Target, the mobilization protein MbpA from Wenyingzhuangia: MKNYRIEIRVSLYERKLIKKNAELCGLSVSEFCRRSVNNQKIIERFTDEQIELYKSLLQYHHHFQRIGNMFSKNNPSLSLEVRELANQFKEHLKGFN

Starting binder, a 63-residue minibinder: SIPEIIRLAKEFGKALKEFIRVYREGGPDALSEMEAIAYKMIRIIRKLVKALSETFGVDVNNQ

In silico complex, binder last:
Amino acid sequence: MKNYRIEIRVSLYERKLIKKNAELCGLSVSEFCRRSVNNQKIIERFTDEQIELYKSLLQYHHHFQRIGNMFSKNNPSLSLEVRELANQFKEHLKGFN
Amino acid sequence: SIPEIIRLAKEFGKALKEFIRVYREGGPDALSEMEAIAYKMIRIIRKLVKALSETFGVDVNNQ
């Protein structure tokens, strides 16, 4: 027996969409919402450990780029390779978000 | 995978500490040693990029 009620405010468009989706599933609006909430992964964006990993990787990107700059006179080909790879690494870190 | 990314991050951190140590100590072989460590770091970063792509990325090339 469901004894407790939760109320949410929705736009007119959201109301129409929720009702349509519930209808397509053969469910009441209440049942559709309950199943959607219970089946939806609300993914923790990151655990504390994963947040620290992301911060470390950002720091490593900065250090790696600076190391590449250090070789610009003594080993220009190495310097270029490090800097290009550092940029590539940065782009993949954006996907981590 | 996340565990692989963590392992690779730890490997890079160790290499970075080694690089900083060699830079600070100096000596006749410092530049050569720093170059060797930098190449090791390149290898680790390439593995990290691959692991990030496999763990999080759908490559645009597959679409």

The site is a long, mostly hydrophobic helical surface. Binder helix 1 lies along target Leu53, Tyr60, Phe64, Ile67 and Met70, while helix 2 runs from target Phe71 and Leu78 past Leu85 and Phe89 to Phe96. Target Asn75, Glu81 and His92 supply polar contacts. All structures here are computed, so every effect on binding is a prediction rather than a measurement.

Substitutions are always in the binder, and each round is compared with the parent, the best design so far.

## Round 1

Predicted binding after Ile42Val + Arg46Val + Phe56Leu is weaker. Val42 no longer reaches target Val82, and Val46 gives up the salt bridge to target Glu81. Leu56 still meets target Phe96, but without an aromatic ring. All three side chains shrink, and any could contribute.

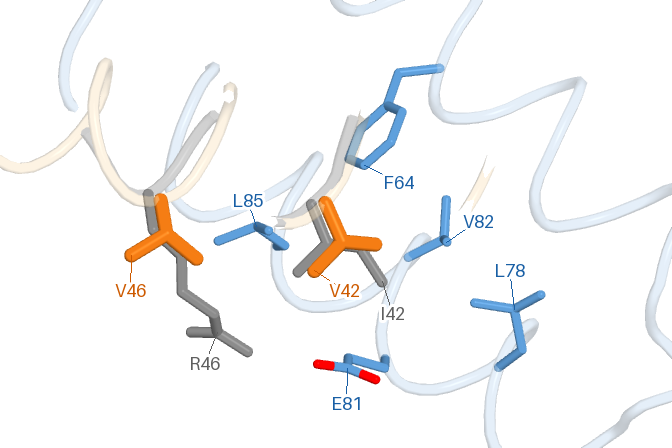
Ile42Val and Arg46Val near target Glu81, Val82 and Leu85, with old side chains gray, new ones orange and target residues blue. Dashes in these pictures mark polar contacts in a single prediction; some don't hold up in repeat predictions, and the text doesn't count them.

## Round 2

In the Phe19Tyr + Leu31Phe + Ile45Tyr variant, modeled recognition of the target is poorer than in the parent. All three positions keep their partners, so contacts alone explain little. Possibly the larger, hydroxyl-bearing Tyr45 sits badly among hydrophobic target Phe64, Leu85 and Phe89.

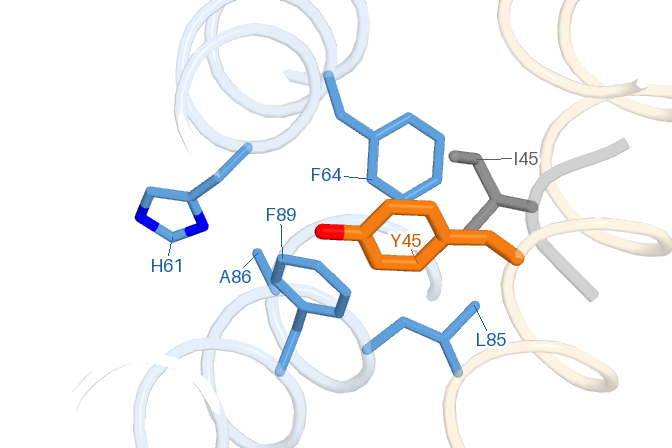
Ile45Tyr among target Phe64, Leu85 and Phe89.

## Round 3

In this binder, Glu35Leu + Ile42Arg + Leu48Trp sharply reduces predicted binding. The variant cannot be placed reliably on the target. In the parent, Ile42 rests against target Phe64, Val82 and Leu85, a poor home for a charge. Leu35 also cannot hydrogen-bond to target Asn75 as glutamate does, and Trp48 may be too bulky.

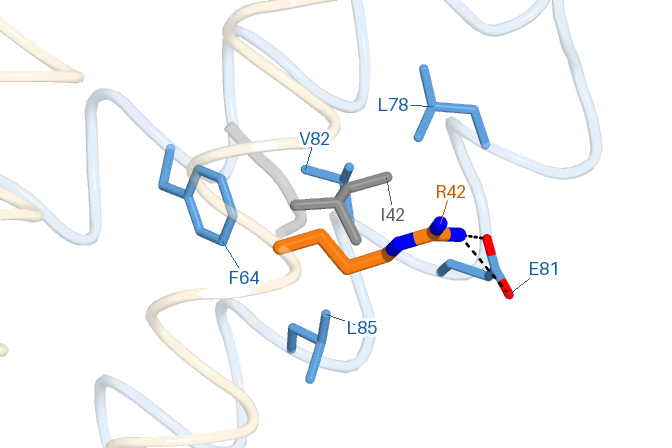
Ile42Arg with target Phe64, Val82 and Leu85.

## Round 4

Binding after Arg46Glu + Leu52Gln + Ser53Ala is predicted to be much weaker. With no trustworthy complex, the parent is the only guide. Glu46 would face a like charge on target Glu81, Gln52 would bring a polar amide to target Phe89 and Phe96, and Ala53 lacks the hydroxyl that bonds to target His92.

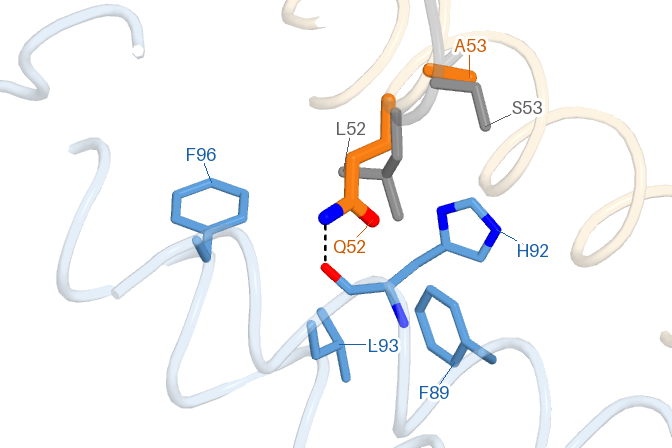
Leu52Gln and Ser53Ala near target Phe89, His92 and Phe96.

## Round 5

In the Tyr39Arg + Val49Ile + Leu52Ile variant, computed recognition is about equal to that of the parent, which stays. Arg39 keeps the contact with target Leu78, probably through its aliphatic stem. Both isoleucines preserve the hydrophobic packing, and Ile49 also reaches target Gln88 without evident benefit.

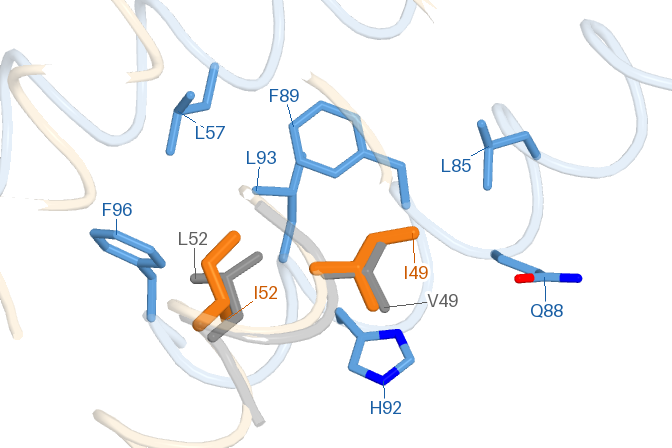
Leu52Ile and Val49Ile with target Gln88, Phe89, His92 and Phe96.

## Round 6

Leu31Glu + Leu52Arg greatly reduces expected binding, and no dependable bound arrangement emerges. In the parent, Leu31 covers target Phe71, and Leu52 covers target Phe89 and Phe96. Putting charges on both aromatic patches likely undermines both ends of helix 2.

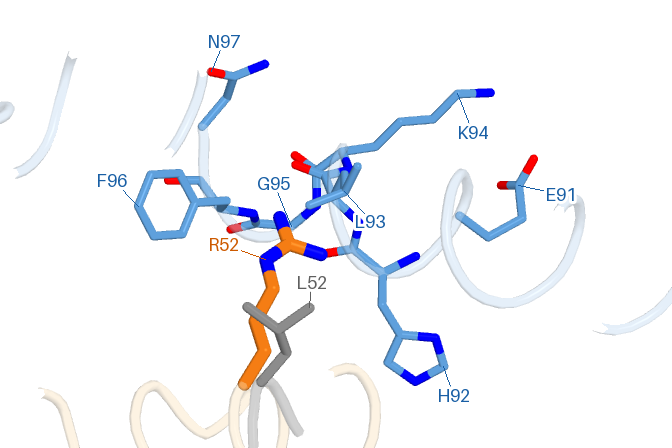
Leu52Arg, overlaid on the parent's pose, near target His92, Leu93 and Phe96.

## Round 7

Modeled binding after Ile2Lys + Phe12Tyr is much weaker. Position 2 only grazes target Gln50 either way. Phe12 contacts target Tyr60 and Phe64, whereas Tyr12 keeps only the first. That points to the added hydroxyl, which is costly to bury, although the substitutions are not tested separately.

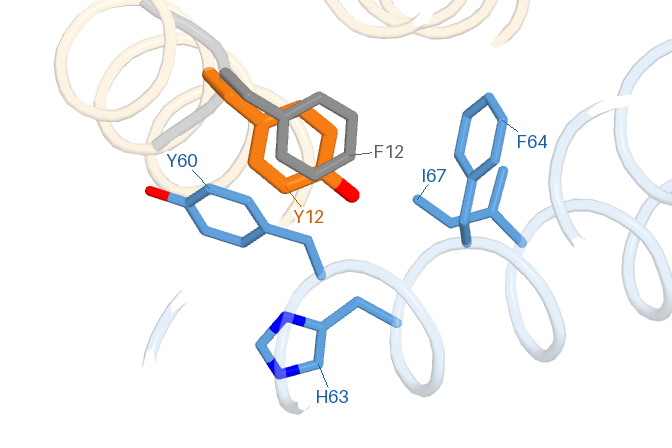
Phe12Tyr beside target Tyr60 and Phe64.

## Round 8

In the Ala38Thr + Ser53Ala variant, predicted recognition improves, making it the new parent. Ala38 touches just target Leu78, while the larger Thr38 also reaches target Ile67 and Phe71. Ala53 loses the hydrogen bond to target His92. Better filling around position 38 plausibly outweighs that loss, and alanine also suits a helix.

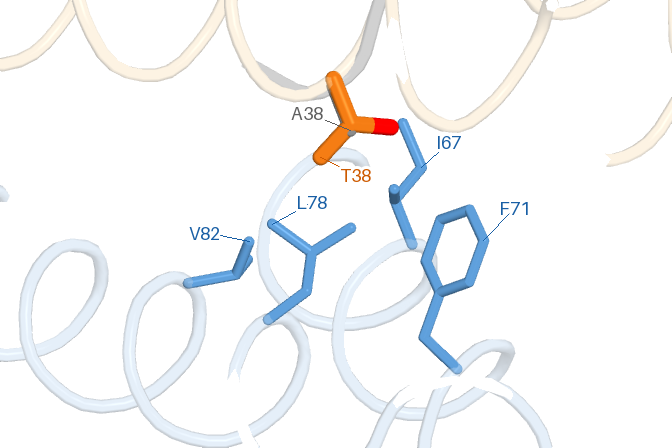
Ala38Thr among target Ile67, Phe71 and Leu78.

## Round 9

In this binder, Arg46Met + Val58Met + Asn62Leu boosts computed binding, and all three carry forward. Met46 keeps target Leu85 but loses the salt bridge. In the binder's C-terminal loop, Met58 now lies against target His92 and Leu62 brushes target Leu85 and Gln88. Neither predecessor holds a steady contact, so recruiting the loop may explain the gain.

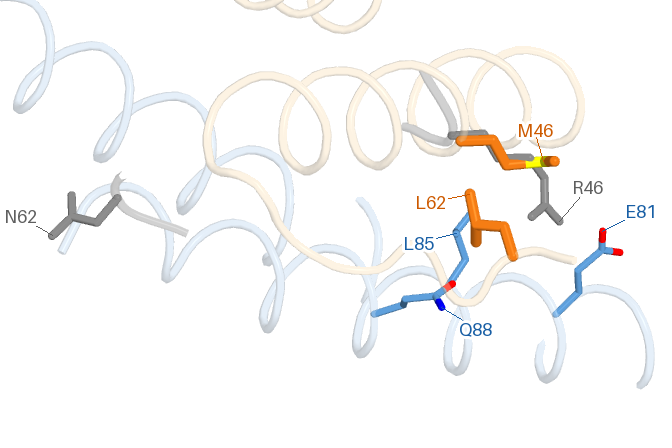
Arg46Met and Asn62Leu near target Glu81, Leu85 and Gln88.

## Round 10

Binding after Tyr23Trp + Glu35Leu + Met58Asp is expected to be far weaker. Trp23 still meets target Met70, but Leu35 loses target Leu78 and the hydrogen bond to target Asn75. Nearby binder Leu31 lets go of target Phe71 and Asn74, and Asp58 leaves target His92. Both ends of the interface seem to loosen.

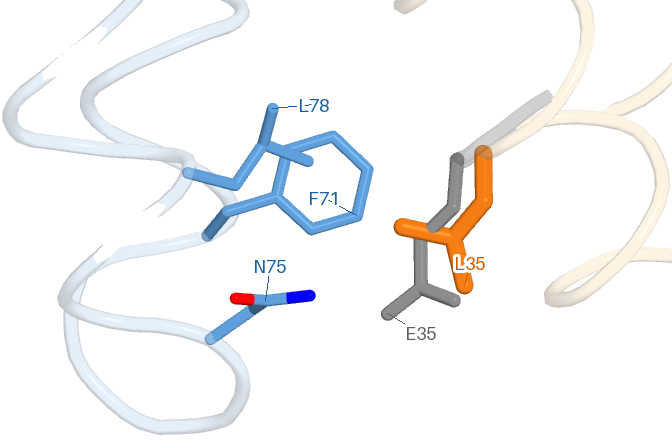
Glu35Leu with target Phe71, Asn75 and Leu78.

## Round 11

In the Met46Arg + Val49Ile variant, modeled recognition roughly equals the parent's, so neither substitution is kept. Arg46 restores the salt bridge to target Glu81, and Ile49 adds target Leu85 and Gln88. The extra contacts bring no clear gain, perhaps because pairing charges also costs them hydration.

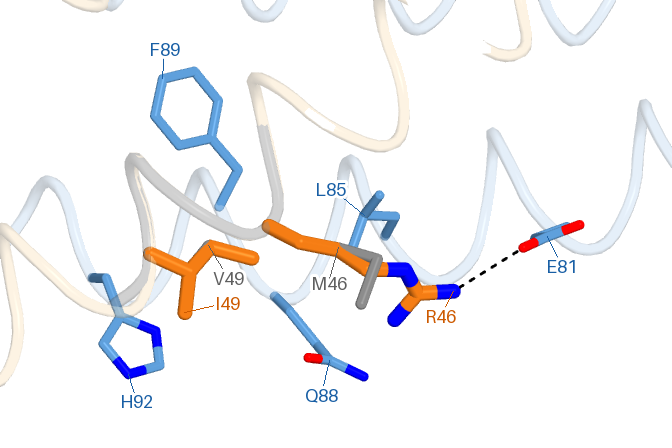
Val49Ile and Met46Arg near target Glu81, Leu85 and Gln88.

## Round 12

Phe56Val + Met58Leu + Leu62Tyr reduces predicted binding. The smaller Val56 retains target Phe96 but loses target Gly95, and neither Leu58 nor Tyr62 holds a lasting contact. Hydrophobicity alone seems insufficient at position 58, where methionine's length may help it reach target His92.

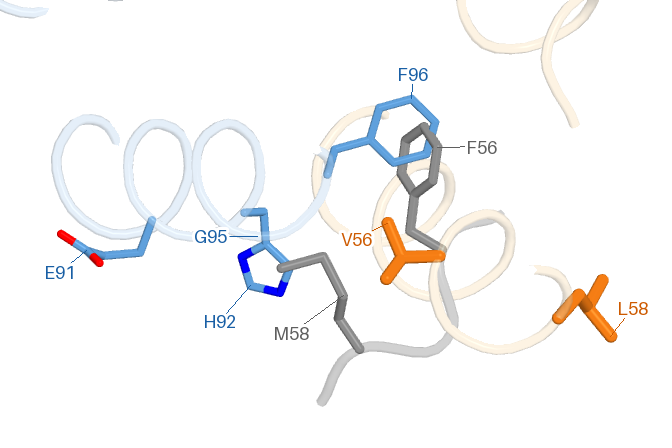
Phe56Val and Met58Leu near target His92, Gly95 and Phe96.

## Round 13

Computed binding after Ile5Val + Phe19Asp + Tyr23Glu is much weaker. Phe19 spans target Ile67, Met70 and Phe71, but Asp19 keeps only the first, and Val5 falls short of target Leu53. New salt bridges, from binder Glu23 to target Arg66 and binder Lys10 to target Glu49, apparently cannot repay the lost hydrophobic packing.

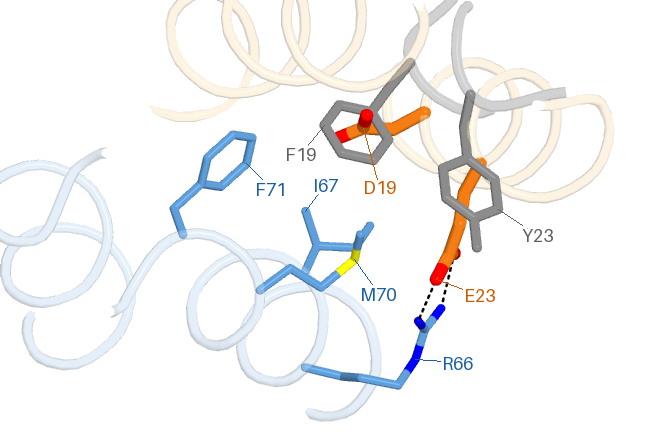
Phe19Asp and Tyr23Glu with target Arg66, Ile67, Met70 and Phe71.

## Round 14

In the Tyr23Arg + Met46Arg + Val60Pro variant, predicted recognition is improved, and it becomes the parent. Arg23 stays against target Met70, and Arg46 pairs with target Glu81. Where Val60 only skims target His92, Pro60 makes a backbone hydrogen bond to target Gln88. Binder Leu62 and Gln63 settle onto target Glu91 and Gln88, respectively. Since restoring Arg46 brings no net gain in round 11, a loop stiffened by proline is an appealing but unproven explanation.

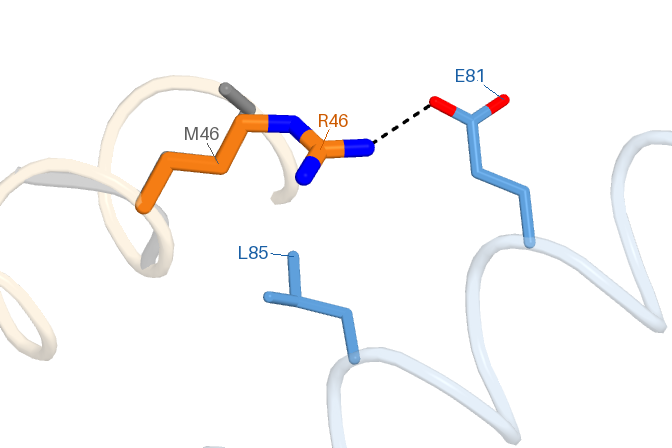
Met46Arg beside target Glu81 and Leu85.

## Round 15

In this binder, Arg23Trp + Leu31Thr + Ala53Leu strongly reduces modeled binding. Trp23 keeps target Met70, but the shorter, more polar Thr31 loses target Phe71 and Asn74. Leu53 gains a firmer contact with target His92, yet binder Val49 and Leu52 each lose a partner, which suggests crowding.

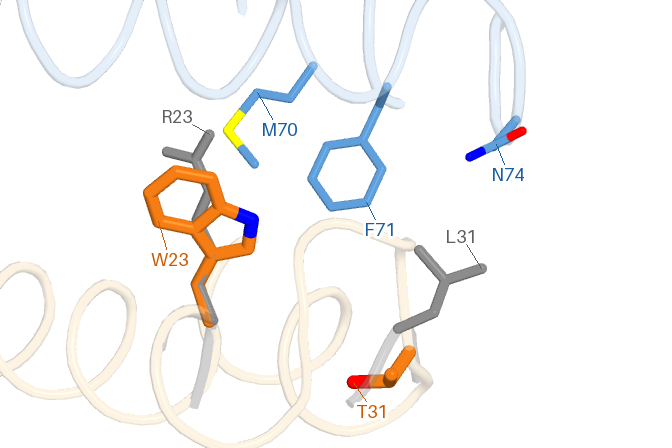
Arg23Trp and Leu31Thr near target Met70, Phe71 and Asn74.

## Round 16

Expected binding after Ala9Phe + Leu62Gln is weaker. Ala9 lightly touches target Leu53, Leu57 and Tyr60, and Phe9 presses against all three plus target Ser56. Gln62 loses target Glu91, and other loop contacts go with it. The ring may overfill its space, or the looser loop may outweigh its contribution.

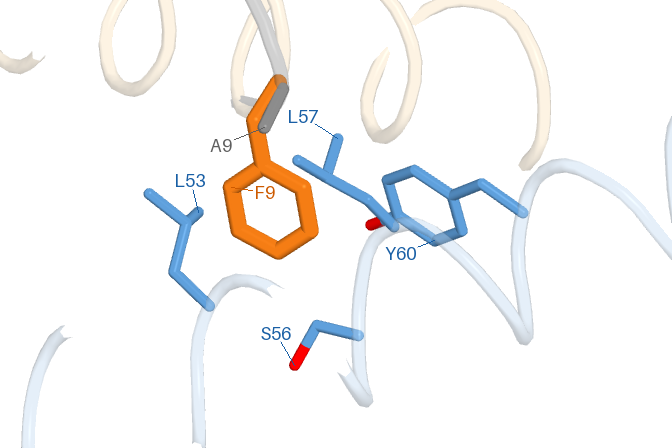
Ala9Phe among target Leu53, Ser56, Leu57 and Tyr60.

## Round 17

In the Met41Gly + Ile45Leu + Leu48Ile variant, computed recognition is far poorer than in the parent. Gly41 gives up nearly all of methionine's packing against target Phe64 and Ile67, probably leaving a cavity and a less stable helix. Leu45 keeps its partners, while Ile48 loses target Leu57.

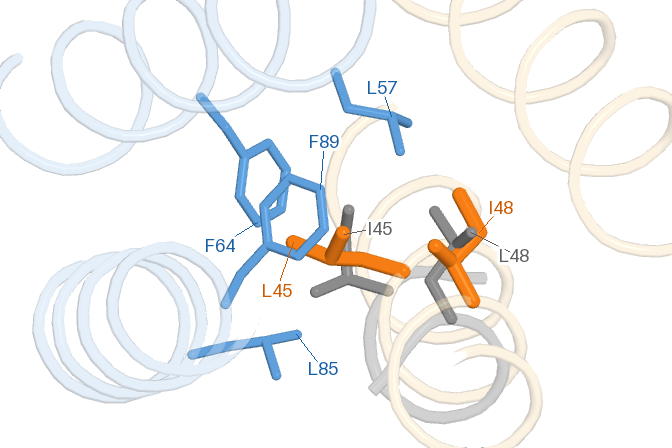
Ile45Leu and Leu48Ile with target Leu57, Phe64, Leu85 and Phe89.

## What the predictions favor

The best design comes from round 14 and is predicted to bind far better than the start. It carries Tyr23Arg + Ala38Thr + Ser53Ala + Val58Met + Val60Pro + Asn62Leu, with position 46 back at arginine.

Final binder: SIPEIIRLAKEFGKALKEFIRVRREGGPDALSEMEAITYKMIRIIRKLVKALAETFGMDPNLQ

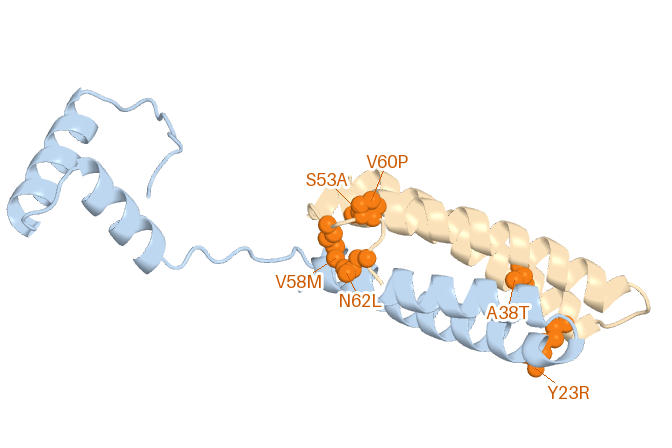
The final complex, with the target pale blue, the binder pale orange and side chains that differ from the start as orange spheres.

The predictions favor a continuous, closely fitted hydrophobic face. Binder Phe12 and Phe19 cover the stretch from target Tyr60 to Phe71. On helix 2, aliphatic Leu31, Met41, Ile42, Ile45, Leu48, Val49 and Leu52, followed by aromatic Phe56, extend the packing to target Phe96. Around that core, the preferred binder has a compact Thr38, Glu35 bonded to target Asn75, and a loop engaged through Met58, Pro60 and Leu62. Position 46 accepts a long arginine or methionine against target Leu85.

Variants fare worse in the models when they put charged or polar groups into the core, shorten its side chains or add bulky rings. Because the substitutions come in groups, these preferences are inferences, but extra contacts or salt bridges look like a poor trade for existing hydrophobic fit.